The target, a lysozyme inhibitor LprI N-terminal domain-containing protein from Hyphomicrobiales, has the sequence: MMPRRAILTMVTAIALASASGAAWAGDYAPLNCHKASSPAEKTICSSYPLGQSEARMATLFSVATSLVAMGQRGDIQDAQRNWLASRDACGKDIGCLDAAYQRRIGALNNVIANIASHGPY

The starting design, a 70-residue minibinder with three helices, has the sequence: SEVFEEFYEFMEEFAKAREEIARKKGLPKRWRKLIKKVLEFAENIKDLTKEEFKEFLKEMKKALKEAKKE

Structure prediction before any mutation:
Amino acid sequence: MMPRRAILTMVTAIALASASGAAWAGDYAPLNCHKASSPAEKTICSSYPLGQSEARMATLFSVATSLVAMGQRGDIQDAQRNWLASRDACGKDIGCLDAAYQRRIGALNNVIANIASHGPY
Amino acid sequence: SEVFEEFYEFMEEFAKAREEIARKKGLPKRWRKLIKKVLEFAENIKDLTKEEFKEFLKEMKKALKEAKKE
């Protein structure tokens, strides 16, 4: 018995919509040292001061994204993704990595300060 | 590295709880207190030993649990 209900297999559309939530802290911050593969990531994971900078940055990123609306949150996430590429371009250069973190921390502090200046939190 | 794994787990729980609260009516008082503590943590993290970092994480987890009650 061969049903040619070959049918409507709408297998595609629904599954893709639920994958968009994967952009949380795991994808943008903090770094997962069990999966560190690039020279920059390995250097950060073996350096306690850089690990502290990562934790500080990840905390600010999480606060900033939790305080804003969806459109503004997307902008902060896009900036994070672009910054990750520039951080990884530092390779093993600890000075380059430190400067990248200081720059991103400064940018996130500015985002949070701007949010705070527009009224109640 | 192990200290960062605990931090990683906290940050995931923090983000998840914030999304649940975002469906409600704004930012509860205990949640605002938690955010201020988290920002103070971020300012001081560079001066913490690994042991102090772990103790601070325990305090943050307690504060998150309190904020979720609101």
């Amino acid at each position: 018995m061969m049903p040619r209900r070959a049918i409507l297999t709408m297998v595609t559309a629904i599954a893709l919509a639920s994958a968009s939530g994967a952009a949380w802290a795991g994808d943008y911050a903090p770094l997962n040292c069990h999966k560190a593969s690039s020279p920059a990531e390995k250097t950060i994971c073996s350096s306690y001061p850089l690990g502290q900078s990562e934790a500080r940055m990840a905390t600010l990123f999480s606060v900033a994204t939790s305080l804003v609306a969806m459109g503004q949150r997307g902008d902060i996430q896009d900036a994070q993704r672009n910054w990750l590429a520039s951080r990884d371009a530092c390779g093993k250069d600890i000075g380059c990595l430190d400067a990248a973190y200081q720059r991103r921390i400064g940018a996130l502090n500015n985002v949070i300060a701007n949010i705070a200046s527009h009224g109640p939190y | 590295s192990e200290v960062f794994e605990e931090f990683y787990e906290f940050m995931e729980e923090f983000a998840k709880a914030r999304e649940e609260i975002a469906r409600k009516k704004g930012l509860p008082k205990r949640w605002r207190k938690l955010i201020k503590k988290v920002l103070e943590f971020a300012e001081n993290i560079k001066d913490l030993t690994k042991e102090e970092f772990k103790e601070f994480l325990k305090e943050m987890k307690k504060a998150l649990k309190e904020a979720k009650k609101e």

The site follows a helical stretch of the target from Tyr48 to Ser66, flanked by a loop bearing Pro30 and His34. The binder's first helix spans the loop and this stretch, its second covers target Arg56, Thr59, Leu60 and Val63, and its third meets target Tyr48 and Ala55. All structures and changes in binding described here are computational predictions, not measurements.

## Round 1: positions 5 and 45

With Glu5Asp and Ile45Gly, the binder scores far above the starting design and becomes the running best. The shorter Asp5 keeps the hydrogen bond to target His34. Gly45 gives up the isoleucine's backbone hydrogen bond to target Gln52 and its packing against Ala55 and Arg56. The pose shifts, bringing binder Phe41 onto the latter pair and binder Tyr8 onto target Trp24. This repositioning may explain the gain, but neither mutation can be credited alone.

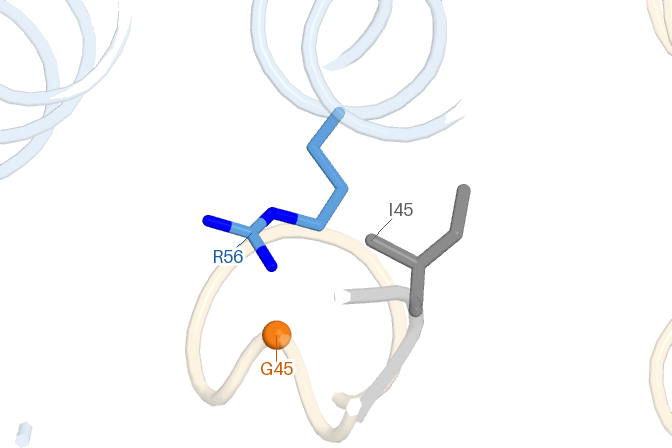
Ile45Gly near target Arg56, with the old binder overlaid on the new pose, the old residue in gray, the new in orange and the target in blue. These views use one predicted model apiece and draw its polar contacts as dashes; the text goes by what most predictions agree on, which may be fewer bonds.

## Round 2: positions 27, 41 and 50

Leu27Phe, Phe41Glu and Lys50Met together rank worse than the running best and are discarded. Leu27 lies against target Val11 and Ala15, whereas Phe27 only grazes target Ser66. Glu41 finds no stable partner to replace the ring's contacts with target Ala55 and Arg56. Since Met50 still rests on target Tyr48, lost packing at the other positions is the likelier cause.

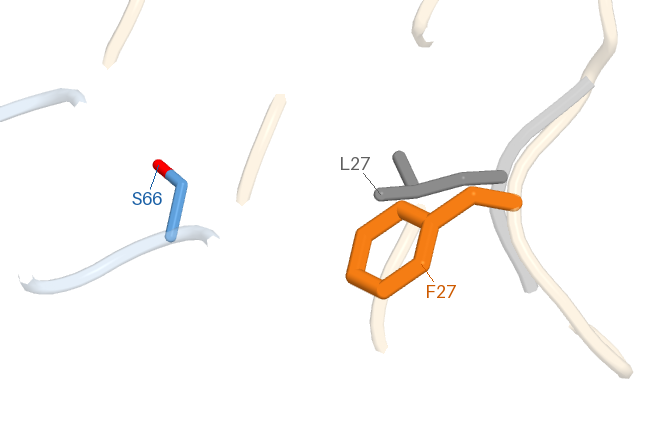
Leu27Phe near target Ser66, with the old binder overlaid on the new pose.

## Round 3: positions 27, 39 and 45

The combination of Leu27Tyr, Leu39Phe and Gly45Val is predicted to bind better and is carried forward. As the pose shifts, position 39 exchanges target Met10 and Val63 for Ile112, a suitably nonpolar partner for phenylalanine. Val45 restores the backbone hydrogen bond to target Gln52 and leans on Arg56. Position 27 leaves target Val11 and Ala15 for a faint contact with Ser66. The individual contributions remain unresolved.

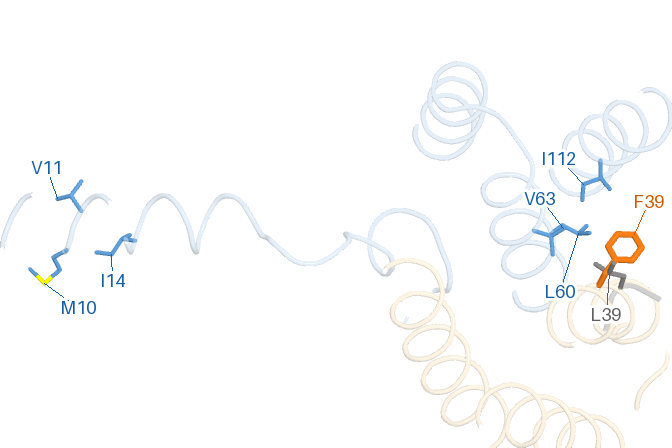
Leu39Phe with target Met10, Val11, Ile14, Leu60, Val63 and Ile112.

## Round 4: positions 8, 14 and 46

Tyr8Leu, Phe14Arg and Lys46Asn are expected to reduce affinity sharply, so the running best stands. Leu8 retains target Pro30 and Asn32 but loses Leu31. Arg14 hydrogen-bonds to target Ser62, which Phe14 only brushes, and Asn46 replaces a like-charge approach to target Arg56 with hydrogen bonds to it and Ser53. These gains may be outweighed by the missing tyrosine ring and a shifted pose, in which binder Arg18 loses its bond to the target Ser62 backbone.

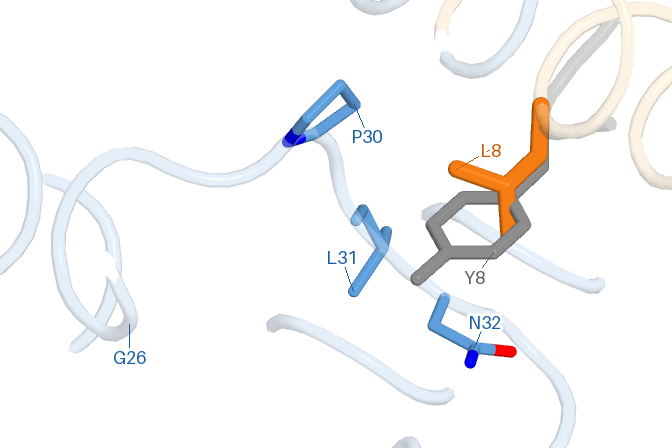
Tyr8Leu with target Gly26, Pro30, Leu31 and Asn32.

## Round 5: positions 49 and 50

The pair Thr49Tyr and Lys50Ile scores far below the running best and is dropped. Both original residues make backbone hydrogen bonds to target Tyr48. In the altered pose, Tyr49 instead lies against target Arg4 and Ala6, while Ile50 scarcely reaches the latter. Binder Phe7 also loses target Pro30 and Ala58, suggesting that the original contacts help orient the whole binder.

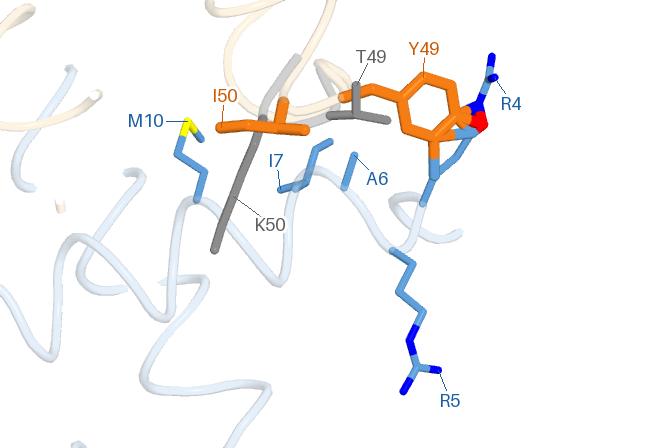
Thr49Tyr and Lys50Ile with target Arg4, Arg5, Ala6, Ile7 and Met10, the old binder overlaid on the new pose.

## Round 6: position 7

Phe7His alone is expected to help, and it joins the running best. Phenylalanine contacts target Pro30, Ala55 and Ala58; histidine keeps only Ala55 of these but adds a hydrogen bond to target Thr59. A smaller, polar ring plausibly suits a surface where a hydroxyl sits among methyl groups. Binder Tyr8 and Glu12 also gain contact with target Trp24.

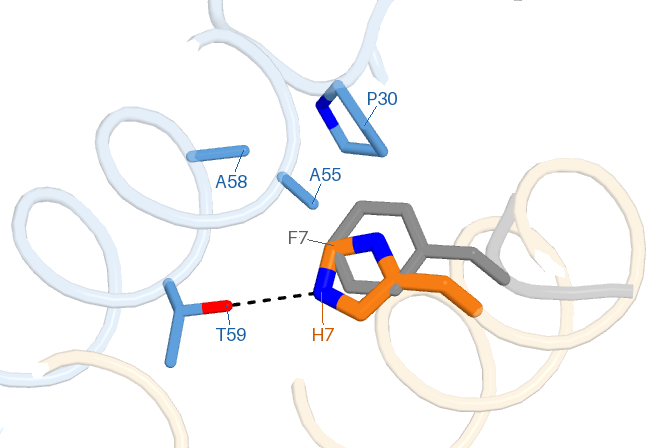
Phe7His with target Pro30, Ala55, Ala58 and Thr59.

## Round 7: positions 12 and 23

A variant with Glu12His and Arg23Gln ranks worse and is not kept. Neither new residue holds a stable contact with the target. Position 12 leaves target Trp24, and position 23 loses a hydrogen bond to the target Thr65 backbone and packing against Arg73. Relieving the repulsion between binder Arg23 and target Arg73 apparently fails to compensate.

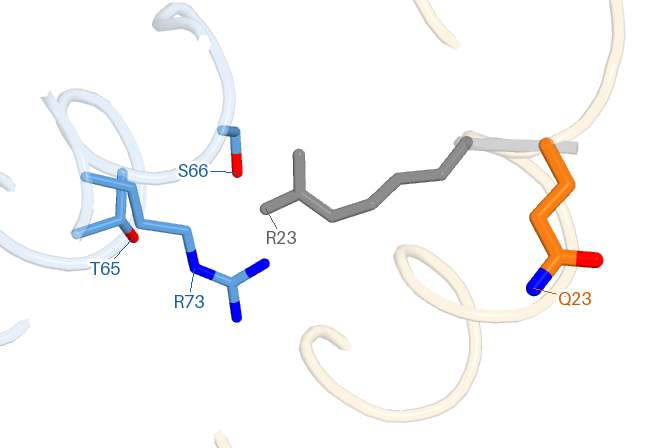
Arg23Gln with target Thr65, Ser66 and Arg73.

## Round 8: positions 8 and 12

With Tyr8Glu and Glu12Lys, the design is predicted to bind far worse, leaving the running best unchanged. Glu8 still meets target Pro30 and Asn32 but loses Trp24 and Leu31, and Lys12 also leaves the tryptophan. A carboxylate is probably a poor substitute for an aromatic ring against these nonpolar side chains, although the charge reversal at position 12 may contribute.

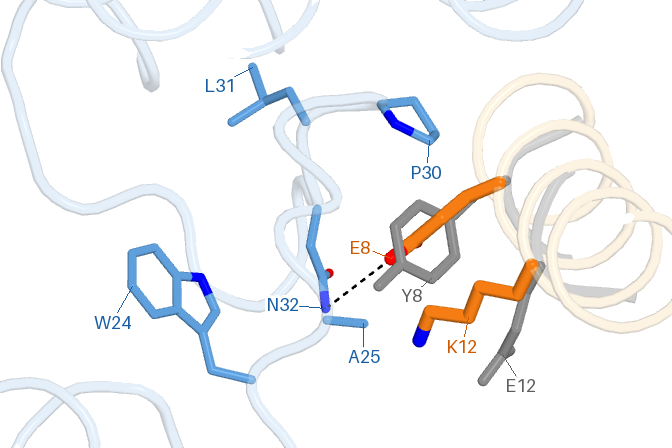
Tyr8Glu and Glu12Lys with target Trp24, Ala25, Pro30, Leu31 and Asn32.

## Round 9: position 35

The single mutation Ile35Asn ranks far worse and is rejected. Ile35 makes only glancing contact with target Val63, Ser66 and Leu67, and Asn35 still skims the last two, so direct contacts hardly explain so large an effect. A polar amide may unsettle the binder's own packing, consistent with the altered hydrogen bonding of binder Arg18 and Arg23.

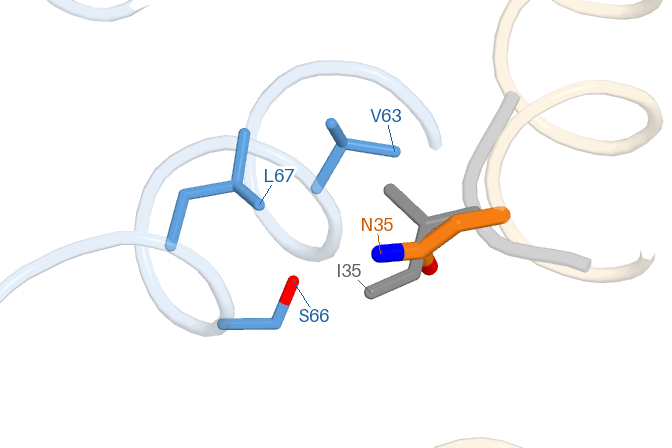
Ile35Asn with target Val63, Ser66 and Leu67.

## Round 10: positions 11, 18 and 46

Met11Leu, Arg18Ser and Lys46Glu are together expected to enhance affinity and give the new running best. Where Lys46 places a positive charge beside target Arg56, Glu46 forms a salt bridge with it and hydrogen-bonds to target Ser53 and Gln102. Position 11 moves from target Pro30 to Trp24, Ala58 and Thr59, while Ser18 surrenders the arginine's hydrogen bonds to target Ser62 and Ser66. Charge complementarity is an attractive explanation, but it is not tested in isolation.

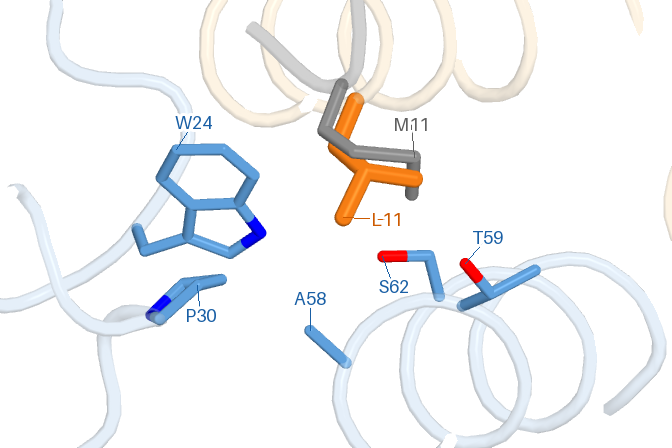
Met11Leu with target Trp24, Pro30, Ala58, Thr59 and Ser62.

## Round 11: position 42

Ala42Met scores far below the running best, so alanine stays. Both residues make a backbone hydrogen bond to target Arg56 and sit against Thr59 and Leu60. The difference lies nearby, where binder Val38, Phe41 and Glu46 lose packing with target Val63, Thr59 and Gln52, respectively. The longer side chain may wedge the closely apposed helices apart.

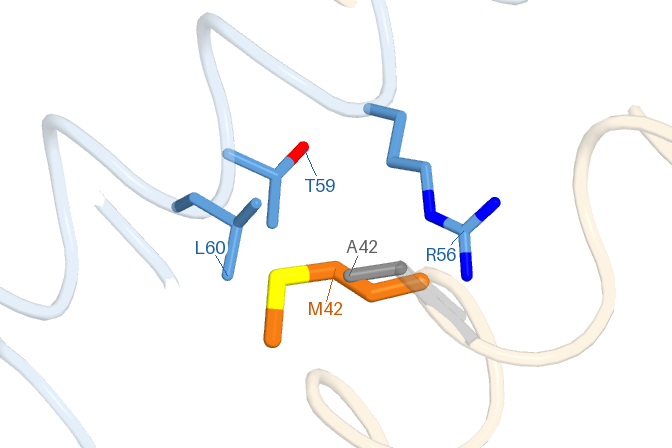
Ala42Met with target Arg56, Thr59 and Leu60.

## Round 12: positions 4, 15 and 18

Introducing Phe4Tyr, Ala15Val and Ser18Asp is expected to hurt, and none is retained. Position 4 trades target Tyr48 for Cys33. Val15 adds target Ala23 and Ser62 to the alanine's contact with Trp24, and Asp18 turns a marginal contact with target Ser66 into a hydrogen bond. These mostly added contacts do not explain the decline, though losing target Tyr48 may matter.

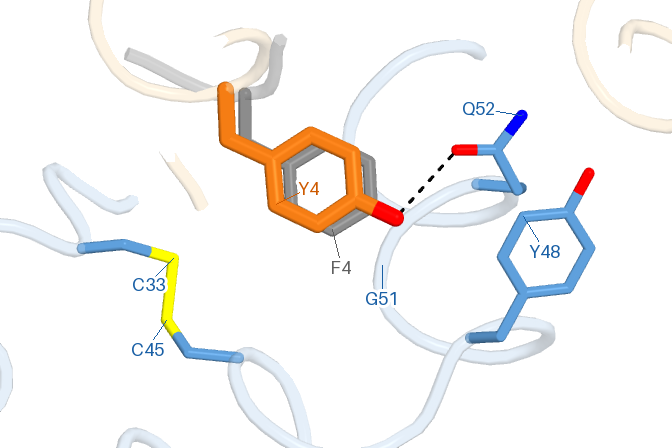
Phe4Tyr with target Cys33, Cys45, Tyr48, Gly51 and Gln52.

## Round 13: positions 11, 46 and 47

Leu11Phe, Glu46Asn and Asp47Pro yield a design predicted to bind far worse, which is set aside. Phe11 exchanges target Trp24, Ala58 and Thr59 for Ala29, Pro30 and Ser62. Asn46 offers only a backbone hydrogen bond to target Arg56 in place of the glutamate's salt bridge and polar network. Pro47, like the aspartate, hardly engages the target, but it could distort the end of the binder's second helix.

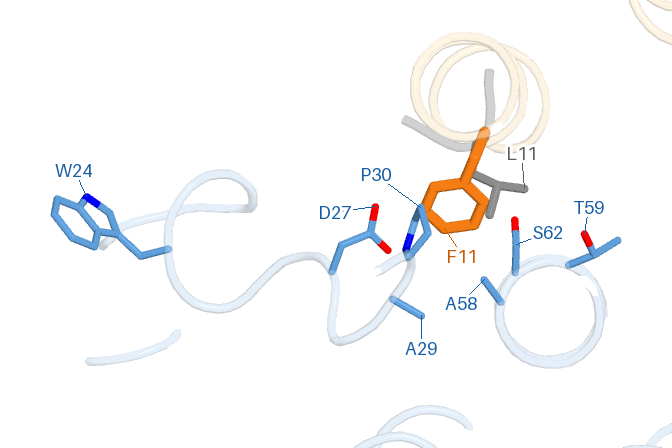
Leu11Phe with target Trp24, Asp27, Ala29, Pro30, Ala58, Thr59 and Ser62.

## Round 14: position 11

On its own, Leu11Phe ranks worse, and leucine is kept. The ring retains target Thr59 but swaps Trp24 and Ala58 for Pro30 and Ser62. Binder Tyr8 and Glu12 also lose the tryptophan, suggesting that extra bulk disrupts this cluster. The steeper decline in round 13 implies a further cost from Glu46Asn, Asp47Pro or both.

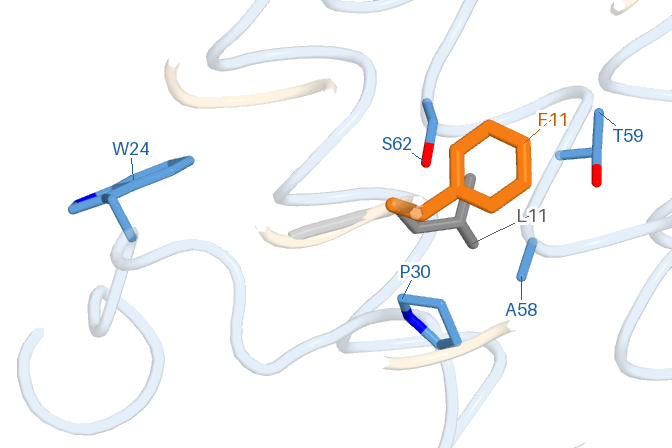
Leu11Phe with target Trp24, Pro30, Ala58, Thr59 and Ser62.

## Round 15: position 45

Val45Gly is expected to reduce affinity greatly and is not adopted. Glycine loses the backbone hydrogen bond to target Gln52 and most contact with Arg56, to which binder Ala42 no longer bonds. Yet glycine is part of the large gain in round 1, where it replaces isoleucine alongside Glu5Asp. Its effect may depend on the surrounding sequence and pose, or that earlier gain may belong to Asp5.

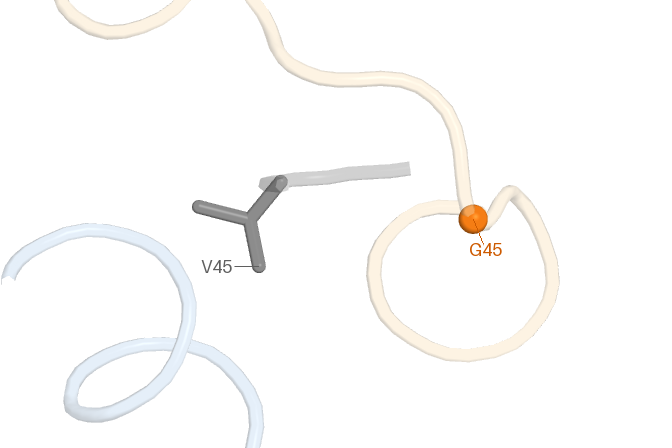
Val45Gly, with the old binder overlaid on the new pose and no target residue near enough to draw.

## Round 16: positions 8 and 35

Tyr8Gly with Ile35Phe scores below the running best and is discarded. Of the tyrosine's contacts with target Trp24, Pro30, Leu31 and Asn32, only a trace at Pro30 survives, and glycine may also weaken the binder's helix. Phe35 extends the isoleucine's contact with target Val63 to Ser66 and Leu67. Whether that softens the loss cannot be determined from this pair.

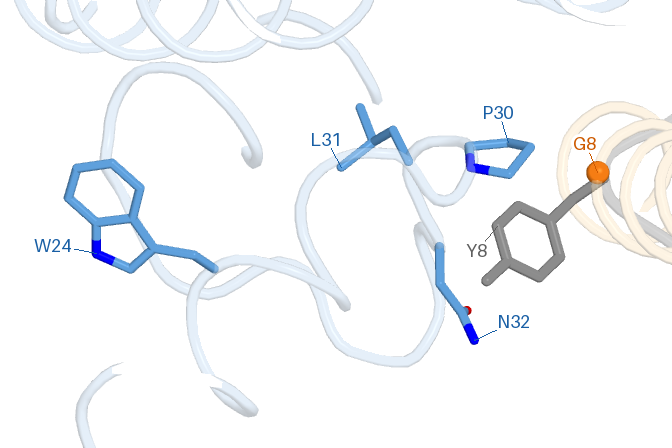
Tyr8Gly with target Trp24, Pro30, Leu31 and Asn32.

## The final design and the target's preferences

The best design overall comes from round 10 and ranks far better than the start. It carries Glu5Asp, Phe7His, Met11Leu, Arg18Ser, Leu27Tyr, Leu39Phe, Ile45Val and Lys46Glu, and its interface is predicted with confidence.

Its sequence is: SEVFDEHYEFLEEFAKASEEIARKKGYPKRWRKLIKKVFEFAENVEDLTKEEFKEFLKEMKKALKEAKKE

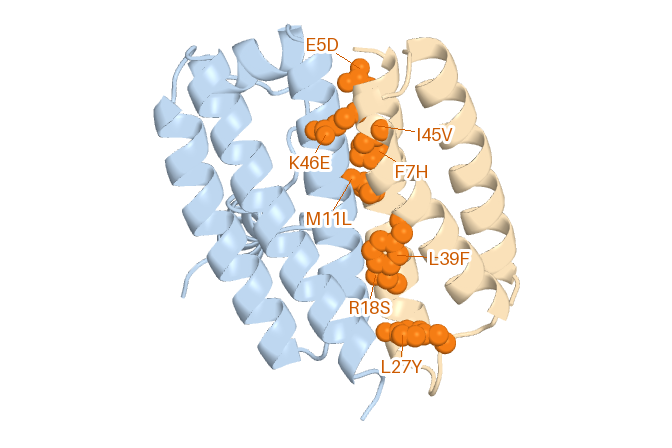
The final complex, with the target in pale blue, the binder in pale orange and side chains that differ from the start as orange spheres.

On the binder's first helix, the predictions favor histidine over phenylalanine at position 7, where it hydrogen-bonds to target Thr59, and leucine over phenylalanine at position 11, beside target Trp24. Single mutations support both preferences. An aromatic Tyr8 across the target loop also appears valuable: every replacement ranks worse, although each accompanies other mutations.

On the second helix, single mutations favor a hydrophobic Ile35, a small Ala42 and, in this setting, valine over glycine at position 45. Combined mutations support Phe39 against target Val63 and Ile112, an acidic Glu46 facing target Arg56, and preserved backbone hydrogen bonds from binder positions 48 to 50 to target Tyr48.

The predictions argue against added bulk at binder positions 11 and 42, a polar amide at 35, and changes that pull the binder away from target Trp24. Overall, they favor closely fitted nonpolar side chains with well-placed polar partners, rather than simply more contacts.